Minibinder variants against a DUF4262 domain-containing protein

The target was a DUF4262 domain-containing protein from Mycobacteriales.

Target sequence: MNTADPYRDTRRLIDTHGWAVIGVFPTCAEDGPPFSYTVGLTDRGLPELAIYGLPPQTAGGVLNVAARHAVDNGELPCGQPITGLLAGGLPVVAVAMEDTDDLTTVRGLYGVVLAAQQIVWPDSQGRMPWEDWNLGTAQPLLGGQPT

Starting binder sequence: LHKGILQIFQPKKGPPVISDKEIEEIIKEVKEELKDKPIDIELETEGNIRRVYFTGEDEETGNQVLIKLLEKLKKTIQKNTGGKPNAVIKYEFV

The two are predicted to dock like this:
């Protein structure tokens, strides 16, 4: 019997909160880093947001602040530094995601991932993964480098 | 209150990656490690889905419960599967 509904709680959160934050915690290191993403911004005509490689409490906080900002102001500007999401004045950069295979709950709920942005975070010195820095294995770039 | 939901998807074919008894033992361990704080942790079963609902008195406590559950579940699943079958633990914030 396949009567289980894997989206039951996600839909309830979308209905009551406006979006859900899904965290994915792989049990095998070869599946990649942990990551988190929103589900429900699609209902508002906004890209879903994803972030990779951060602890779950940090990722959830960043995504909730970013999602609230997007609801209030429109989708995050791509390729521009965004402050206020991380401590210490460190910026993040949003990039349009080209590879959205990981956003399985978005696809399951809506049938498709219409649009998504990856929030890319820097090292403690403000360097992004596309600079001379080897954070790429902890934080994959799924939409290419911004210009 | 800070609330969350941990979901574990058991394989539809083959042995489960974690038993309900093992999940309940993990819940007991987390409750004991955080016994000085008001928390609630419950297991619900629906088909191949295991849902662990948790509540902490505040965000810090809820995050501590989440992190402890995730690490213990990962460790047990890795032990049971020999680290080869890829299992993913998903969680949701409220």
């Amino acid at each position: 019997m396949n009567t289980a509904d894997p989206y039951r709680d996600t839909r309830r959160l979308i209905d009551t909160h406006g979006w859900a934050v899904i965290g994915v915690f792989p049990t095998c290191a070869e599946d990649g880093p942990p990551f988190s993403y929103t589900v429900g911004l699609t209902d508002r005509g906004l890209p879903e947001l994803a972030i990779y490689g951060l602890p779950p409490q940090t990722a959830g906080g960043v995504l909730n602040v970013a999602a609230r900002h997007a609801v209030d102001n429109g989708e995050l500007p791509c390729g521009q530094p965004i402050t206020g999401l991380l401590a210490g004045g460190l910026p993040v950069v949003a990039v349009a995601m080209e590879d959205t295979d990981d956003l399985t709950t978005v696809r399951g709920l809506y049938g498709v991932v219409l649009a998504a942005q990856q929030i890319v975070w820097p090292d403690s010195q403000g360097r992004m993964p596309w600079e001379d820095w080897n954070l790429g294995t902890a934080q994959p770039l799924l939409g290419g480098q911004p210009t | 209150l800070h609330k969350g939901i941990l979901q574990i998807f058991q394989p539809k074919k083959g042995p489960p990656v974690i038993s309900d008894k093992e999940i309940e033992e993990i819940i007991k361990e987390v409750k004991e490690e955080l016994k000085d704080k008001p928390i609630d942790i419950e297991l619900e079963t629906e088909g191949n889905i295991r849902r662990v609902y948790f509540t902490g008195e505040d965000e810090e406590t809820g995050n501590q419960v989440l992190i402890k559950l995730l690490e213990k579940l990962k460790k047990t699943i890795q032990k049971n599967t020999g680290g080869k079958p890829n299992a993913v633990i998903k969680y949701e914030f409220v």

All structures and outcomes here are computed predictions, not measurements, and real binding may differ.

Round 1 tried I67N in the binder's second helix, where isoleucine grazed target Q57. Predicted binding was about the same, and the starting sequence remained the working design. The asparagine hydrogen-bonded to Q57, perhaps merely replacing bonds both side chains could make with water.

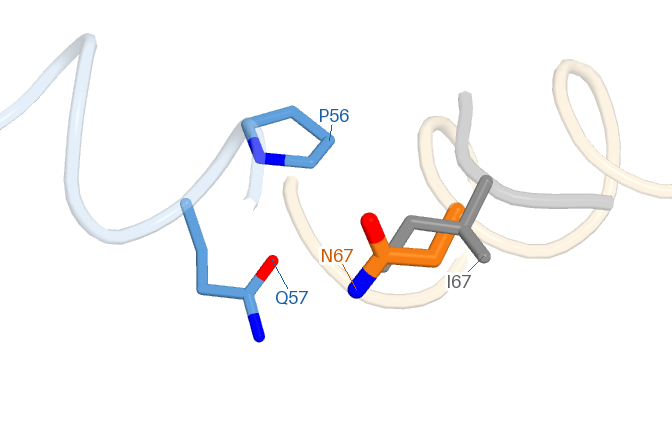
I67N beside target P56 and Q57, with the old side chain gray, the new one orange and target residues blue. These views use one predicted model apiece and draw its polar contacts as dashes; a bond that most other predictions lack is treated as absent in the text.

Round 2 made L66M next door, at a leucine in faint contact with target P56. Predicted affinity fell, and leucine was retained. The methionine rested against target P56 and Q57, so the added contact did not explain the result; ordering a more flexible side chain may have carried a cost.

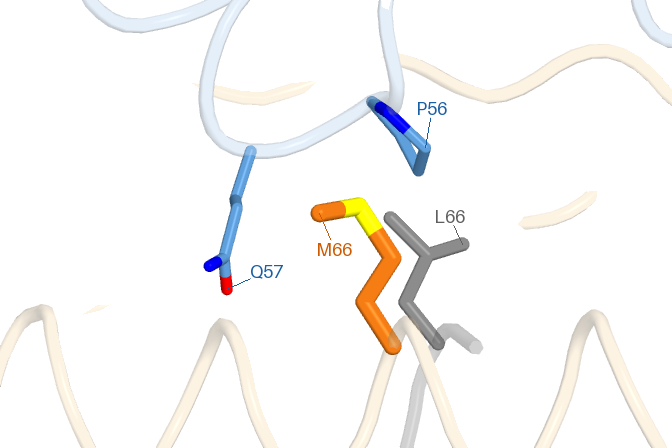
L66M with target P56 and Q57.

Round 3 placed A87Y in the loop before the binder's fourth strand, where the alanine's backbone hydrogen-bonded to target T27. The variant came out ahead in the prediction and became the working design. Tyrosine kept the backbone bonds, and binder V88 gained contact with target P26. Since the ring had no evident target partner, it may have helped by favoring an extended backbone.

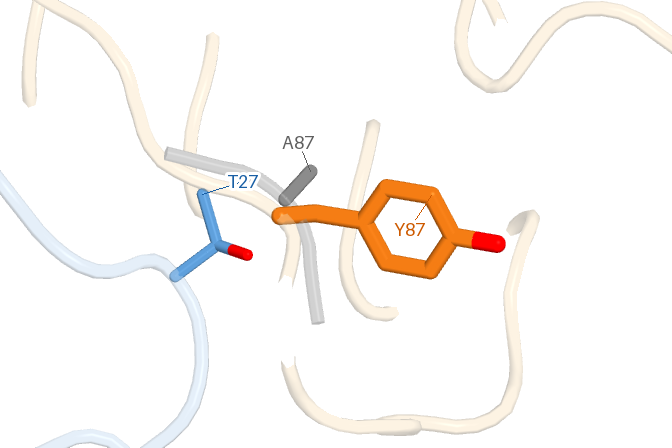
A87Y with target T27.

Round 4 tested P85A in the same loop, at a proline on the fringe of target C28, E30 and D31. Predicted binding was weaker, so proline stayed. The alanine only brushed target T27. Among several shifts, binder K74 and I89 lost contact with target F25, and binder K90 lost its hydrogen bond to target T104. Alanine may have let the loop and adjoining strand settle less favorably.

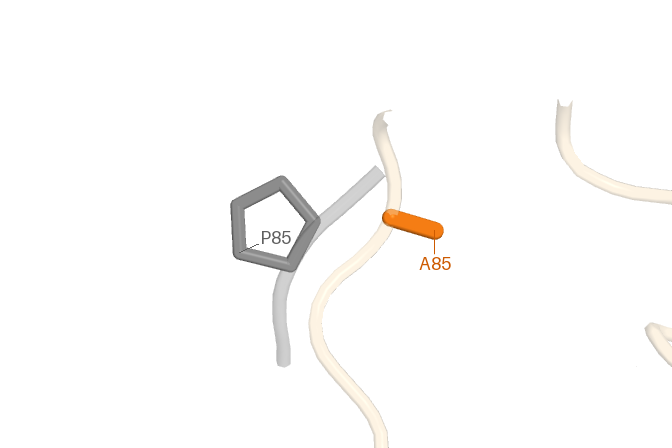
P85A with the old binder laid onto the new pose and no target residue near enough to draw.

Round 5 combined E92I/V94E near the binder's C terminus. E92 had touched target D9, L13 and I22 and hydrogen-bonded to target T10, while V94 lay against L13. Predicted affinity rose, and both mutations were carried forward. I92 kept the packing and gave up the hydrogen bond, but no longer put a negative charge beside D9. E94 still touched L13 and formed a salt bridge with target R12. Relieved repulsion and the new charge pair were both plausible causes, and neither mutation was tested alone.

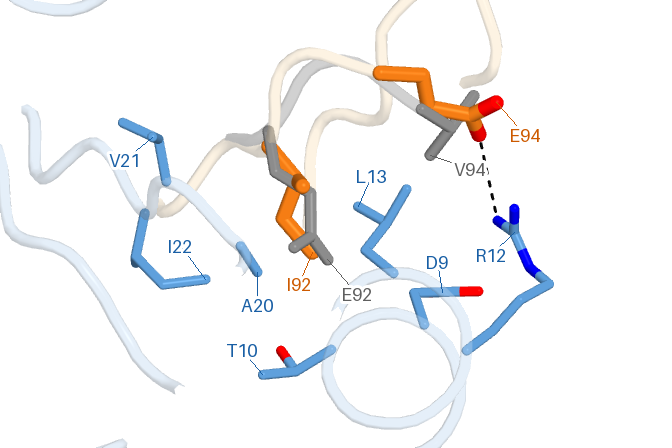
E92I/V94E with target D9, T10, R12, L13 and I22 among the residues shown.

Round 6 introduced P85T, replacing a proline that now just reached target D31. The prediction was essentially level, and the working design stood. Threonine skimmed target C28 and D31, while binder F93 gained a backbone bond to target V21. Proline itself thus seemed dispensable, though the contacts did not explain why threonine fared differently from alanine.

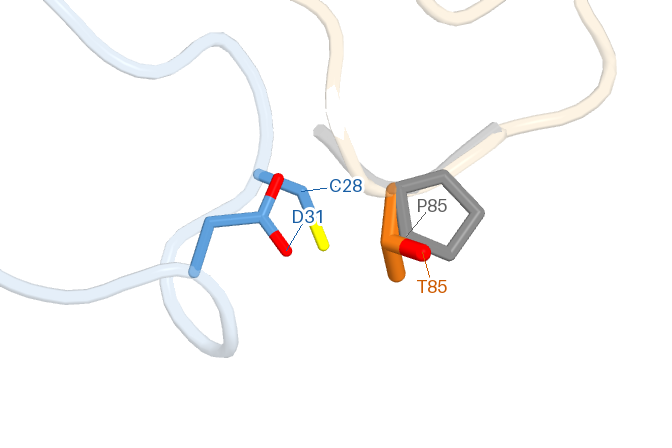
P85T with target C28 and D31.

Round 7 put G47I in the loop between the binder's second and third strands, where glycine scarcely met target A4. Predicted affinity held steady, and the mutation was not kept. Isoleucine lay against target N2, T3 and A4, a terminal stretch that may be too mobile to reward extra packing.

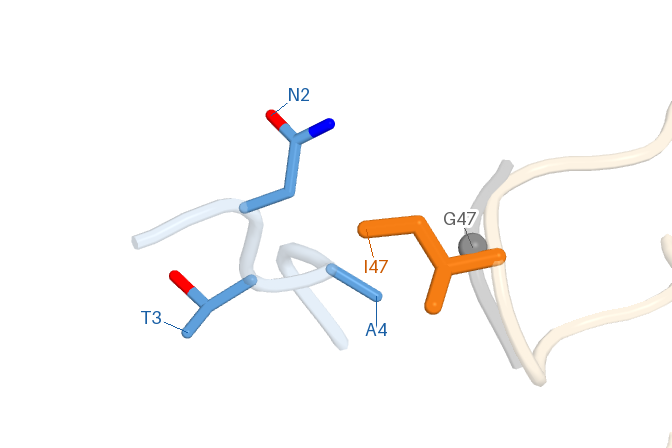
G47I with target N2, T3 and A4.

Round 8 made I89H in the fourth strand. The isoleucine had shared a backbone hydrogen bond with target F25 and packed against F25 and T27. Predicted binding was far weaker, and isoleucine stayed. Histidine lost all these contacts and only grazed target G23 and V24, while the bond from binder N86 to target D31 also disappeared. A polar ring probably fitted this site poorly and disrupted the pairing between binder and target strands.

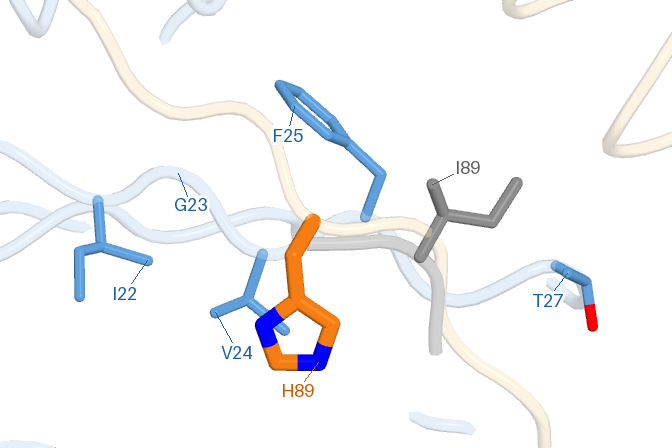
I89H with target I22, G23, V24, F25 and T27.

Round 9 tried K74I in the second helix, where lysine leaned on target F25 and T27. The mutation was predicted to strengthen binding and joined the working design. Isoleucine touched only T27, and the surroundings rearranged: binder L66 met target P56, Y91 shifted from P56 to F25, and F93 paired its backbone with target V21, while binder I89 lost its packing on F25 and T27. Removing a charge from a largely nonpolar patch was a likely benefit.

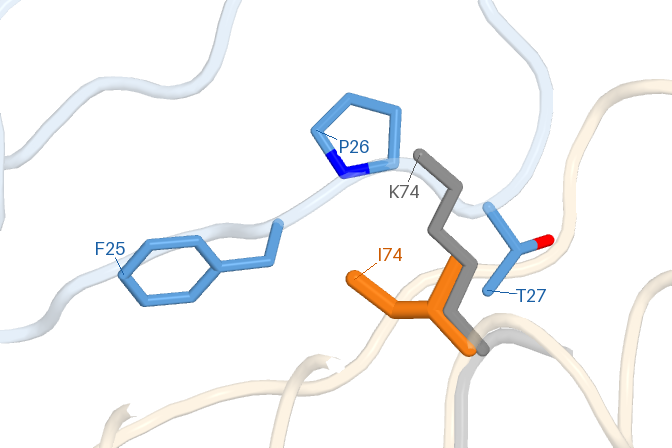
K74I with target F25, P26 and T27.

Round 10 paired Q7S/R51K in the binder's first and third strands. Q7 had lightly touched target P6 and D9. R51 had formed a salt bridge with D9, bonded to the backbone of target D5 and lain against target R8 despite their like charges. The pair came out behind in the prediction and was dropped. Serine made no lasting contact, and lysine kept the salt bridge but lost the D5 bond. Target R8 also lost its links to binder E44 and Y53. Arginine's broad, hydrogen-bonding tip may have organized this network, although Q7S could have contributed to the decline.

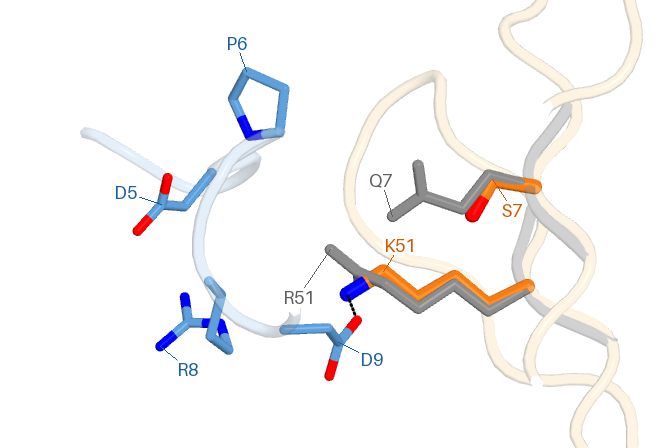
Q7S/R51K with target D5, P6, R8 and D9.

Round 11 exchanged aromatics with Y87F/F93Y. Y87 had held target T27 through its backbone, and F93 had paired with target V21 while nestling against V21, I22, P56 and G60. Predicted binding hardly moved, so neither mutation was adopted. F87 kept the backbone bonds, and Y93 added hydrogen bonds to target S36 and the backbone of P56. These may only have repaid the cost of burying a hydroxyl, or the two mutations may have offset each other.

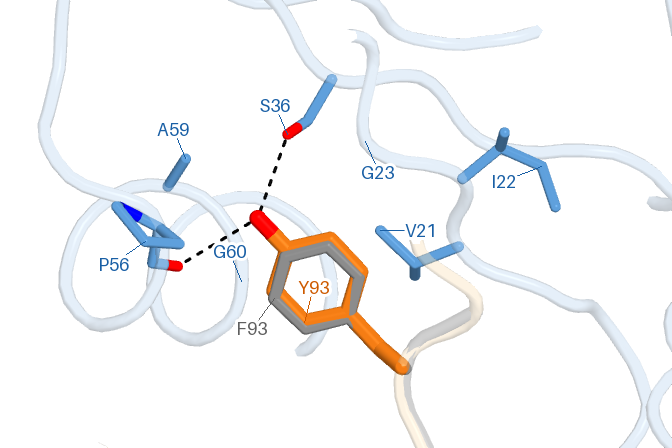
F93Y with target V21, I22, G23, S36, P56, A59 and G60.

Round 12 tested Y87W, at the tyrosine whose backbone bonded to target T27. The prediction showed no clear difference, and tyrosine remained. Tryptophan preserved the same bonds, consistent with this position favoring a bulky aromatic over alanine without needing a particular ring.

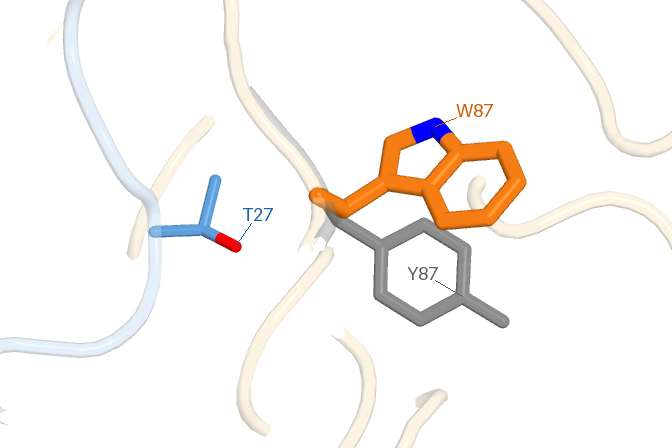
Y87W with target T27.

Round 13 made I67F, at an isoleucine that by now rested on target P56. Predicted affinity was about unchanged, as was the choice of working design. Phenylalanine reached both P56 and Q57 of the target. With asparagine also neutral earlier, position 67 appeared to be a tolerant edge of the interface.

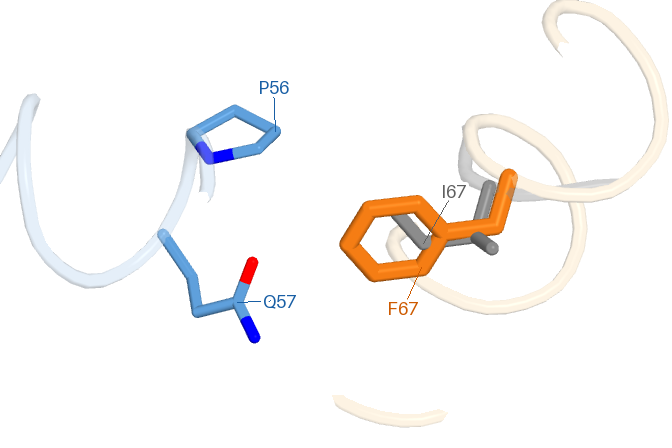
I67F with target P56 and Q57.

Round 14 combined P85L/V88P. P85 had brushed target C28 and D31, while V88, in the fourth strand, lay across target V24, F25 and P26. The variant came out roughly even in the prediction and was set aside. Leucine made only glancing contacts, and the new proline kept just V24. Binder Y87 lost its backbone pairing with target T27, but binder N86 switched from D31 to P26 and the backbone of T27, which may have compensated.

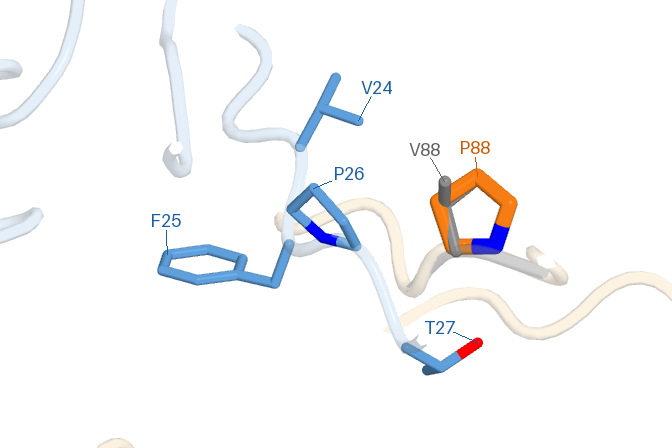
V88P with target V24, F25, P26 and T27.

Round 15 introduced R51A/Y91N. R51 had engaged target D5, R8 and D9, and Y91 had covered target G23 and F25 while pairing its backbone with G23. Predicted affinity fell sharply, and both mutations were discarded. Alanine had no stable target contact, although binder Y53 picked up D9. Asparagine kept the backbone bond and touched F25 but no longer packed on G23. Losing the arginine's polar contacts, the aromatic surface or both could have accounted for the drop.

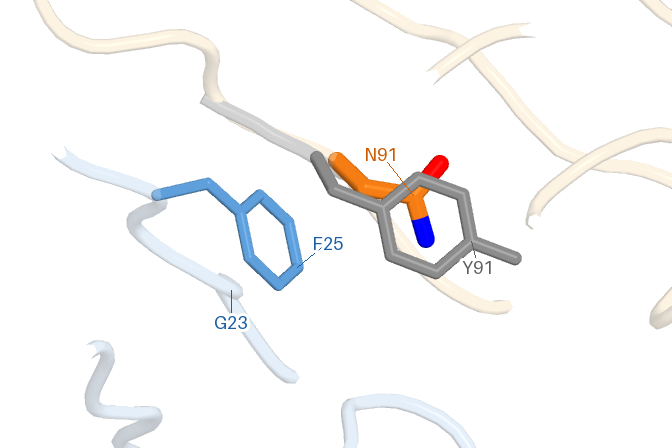
Y91N with target G23 and F25.

Round 16 tried I74E, where isoleucine sat against target T27. The mutation was predicted to weaken binding and was not kept. Glutamate touched target F25 and T27, much as lysine had, and binder K90 lost a hydrogen bond to target T105. Both charges had now trailed isoleucine, suggesting that the site preferred a nonpolar side chain.

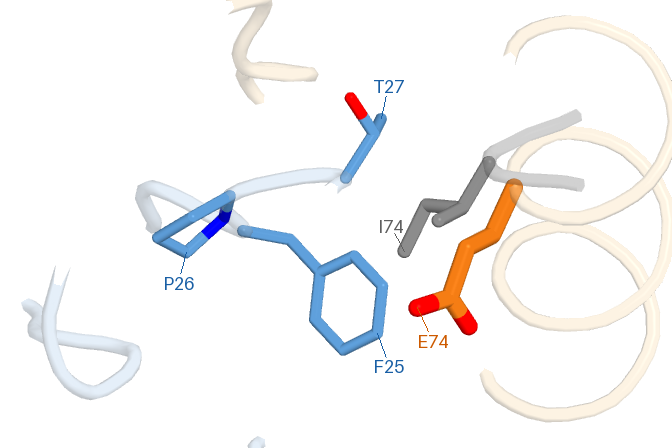
I74E with target F25, P26 and T27.

The best design was the working design from round 9, carrying K74I/A87Y/E92I/V94E. Its predicted binding was far stronger than that of the starting sequence, and its interface was modelled with confidence.

Final binder sequence: LHKGILQIFQPKKGPPVISDKEIEEIIKEVKEELKDKPIDIELETEGNIRRVYFTGEDEETGNQVLIKLLEKLIKTIQKNTGGKPNYVIKYIFE

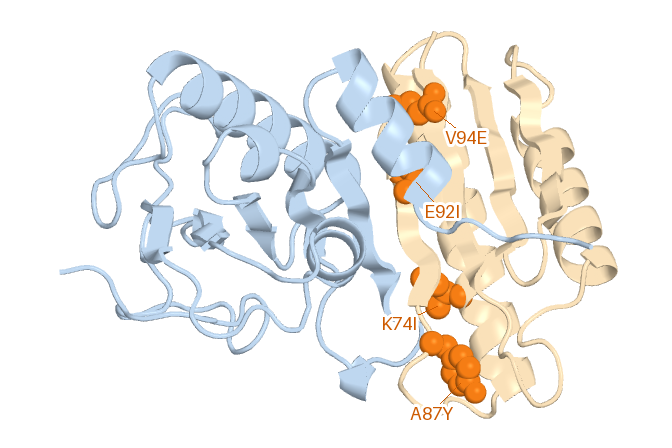
The final complex, with the target pale blue, the binder pale orange and side chains that differ from the start as orange spheres.

Overall, the predictions favored a binder whose fourth strand and preceding loop ran along the target, with the backbones of binder positions 87, 89, 91 and 93 bonded to target T27, F25, G23 and V21. Along this stretch they preferred an aromatic at 87 and isoleucine over histidine at 89, and the best design had aromatics at 91 and 93. Beside it, they favored nonpolar isoleucine at binder position 74 and leucine over methionine at 66. Isoleucine at 92 and glutamate at 94 were favored as a pair, although neither was a steady contact in the final model. Around target D5, R8 and D9, the favored designs kept a polar network of binder E44, E46, R51 and Y53.

The predictions disfavored either charge at binder position 74, alanine at 85 and both double mutations that removed R51, with the largest losses coming from I89H and R51A/Y91N. Extra contacts at binder positions 47 and 67 brought no clear predicted gain, whereas the favored variants preserved the strand pairing and kept charges away from the target's F25 and T27 patch.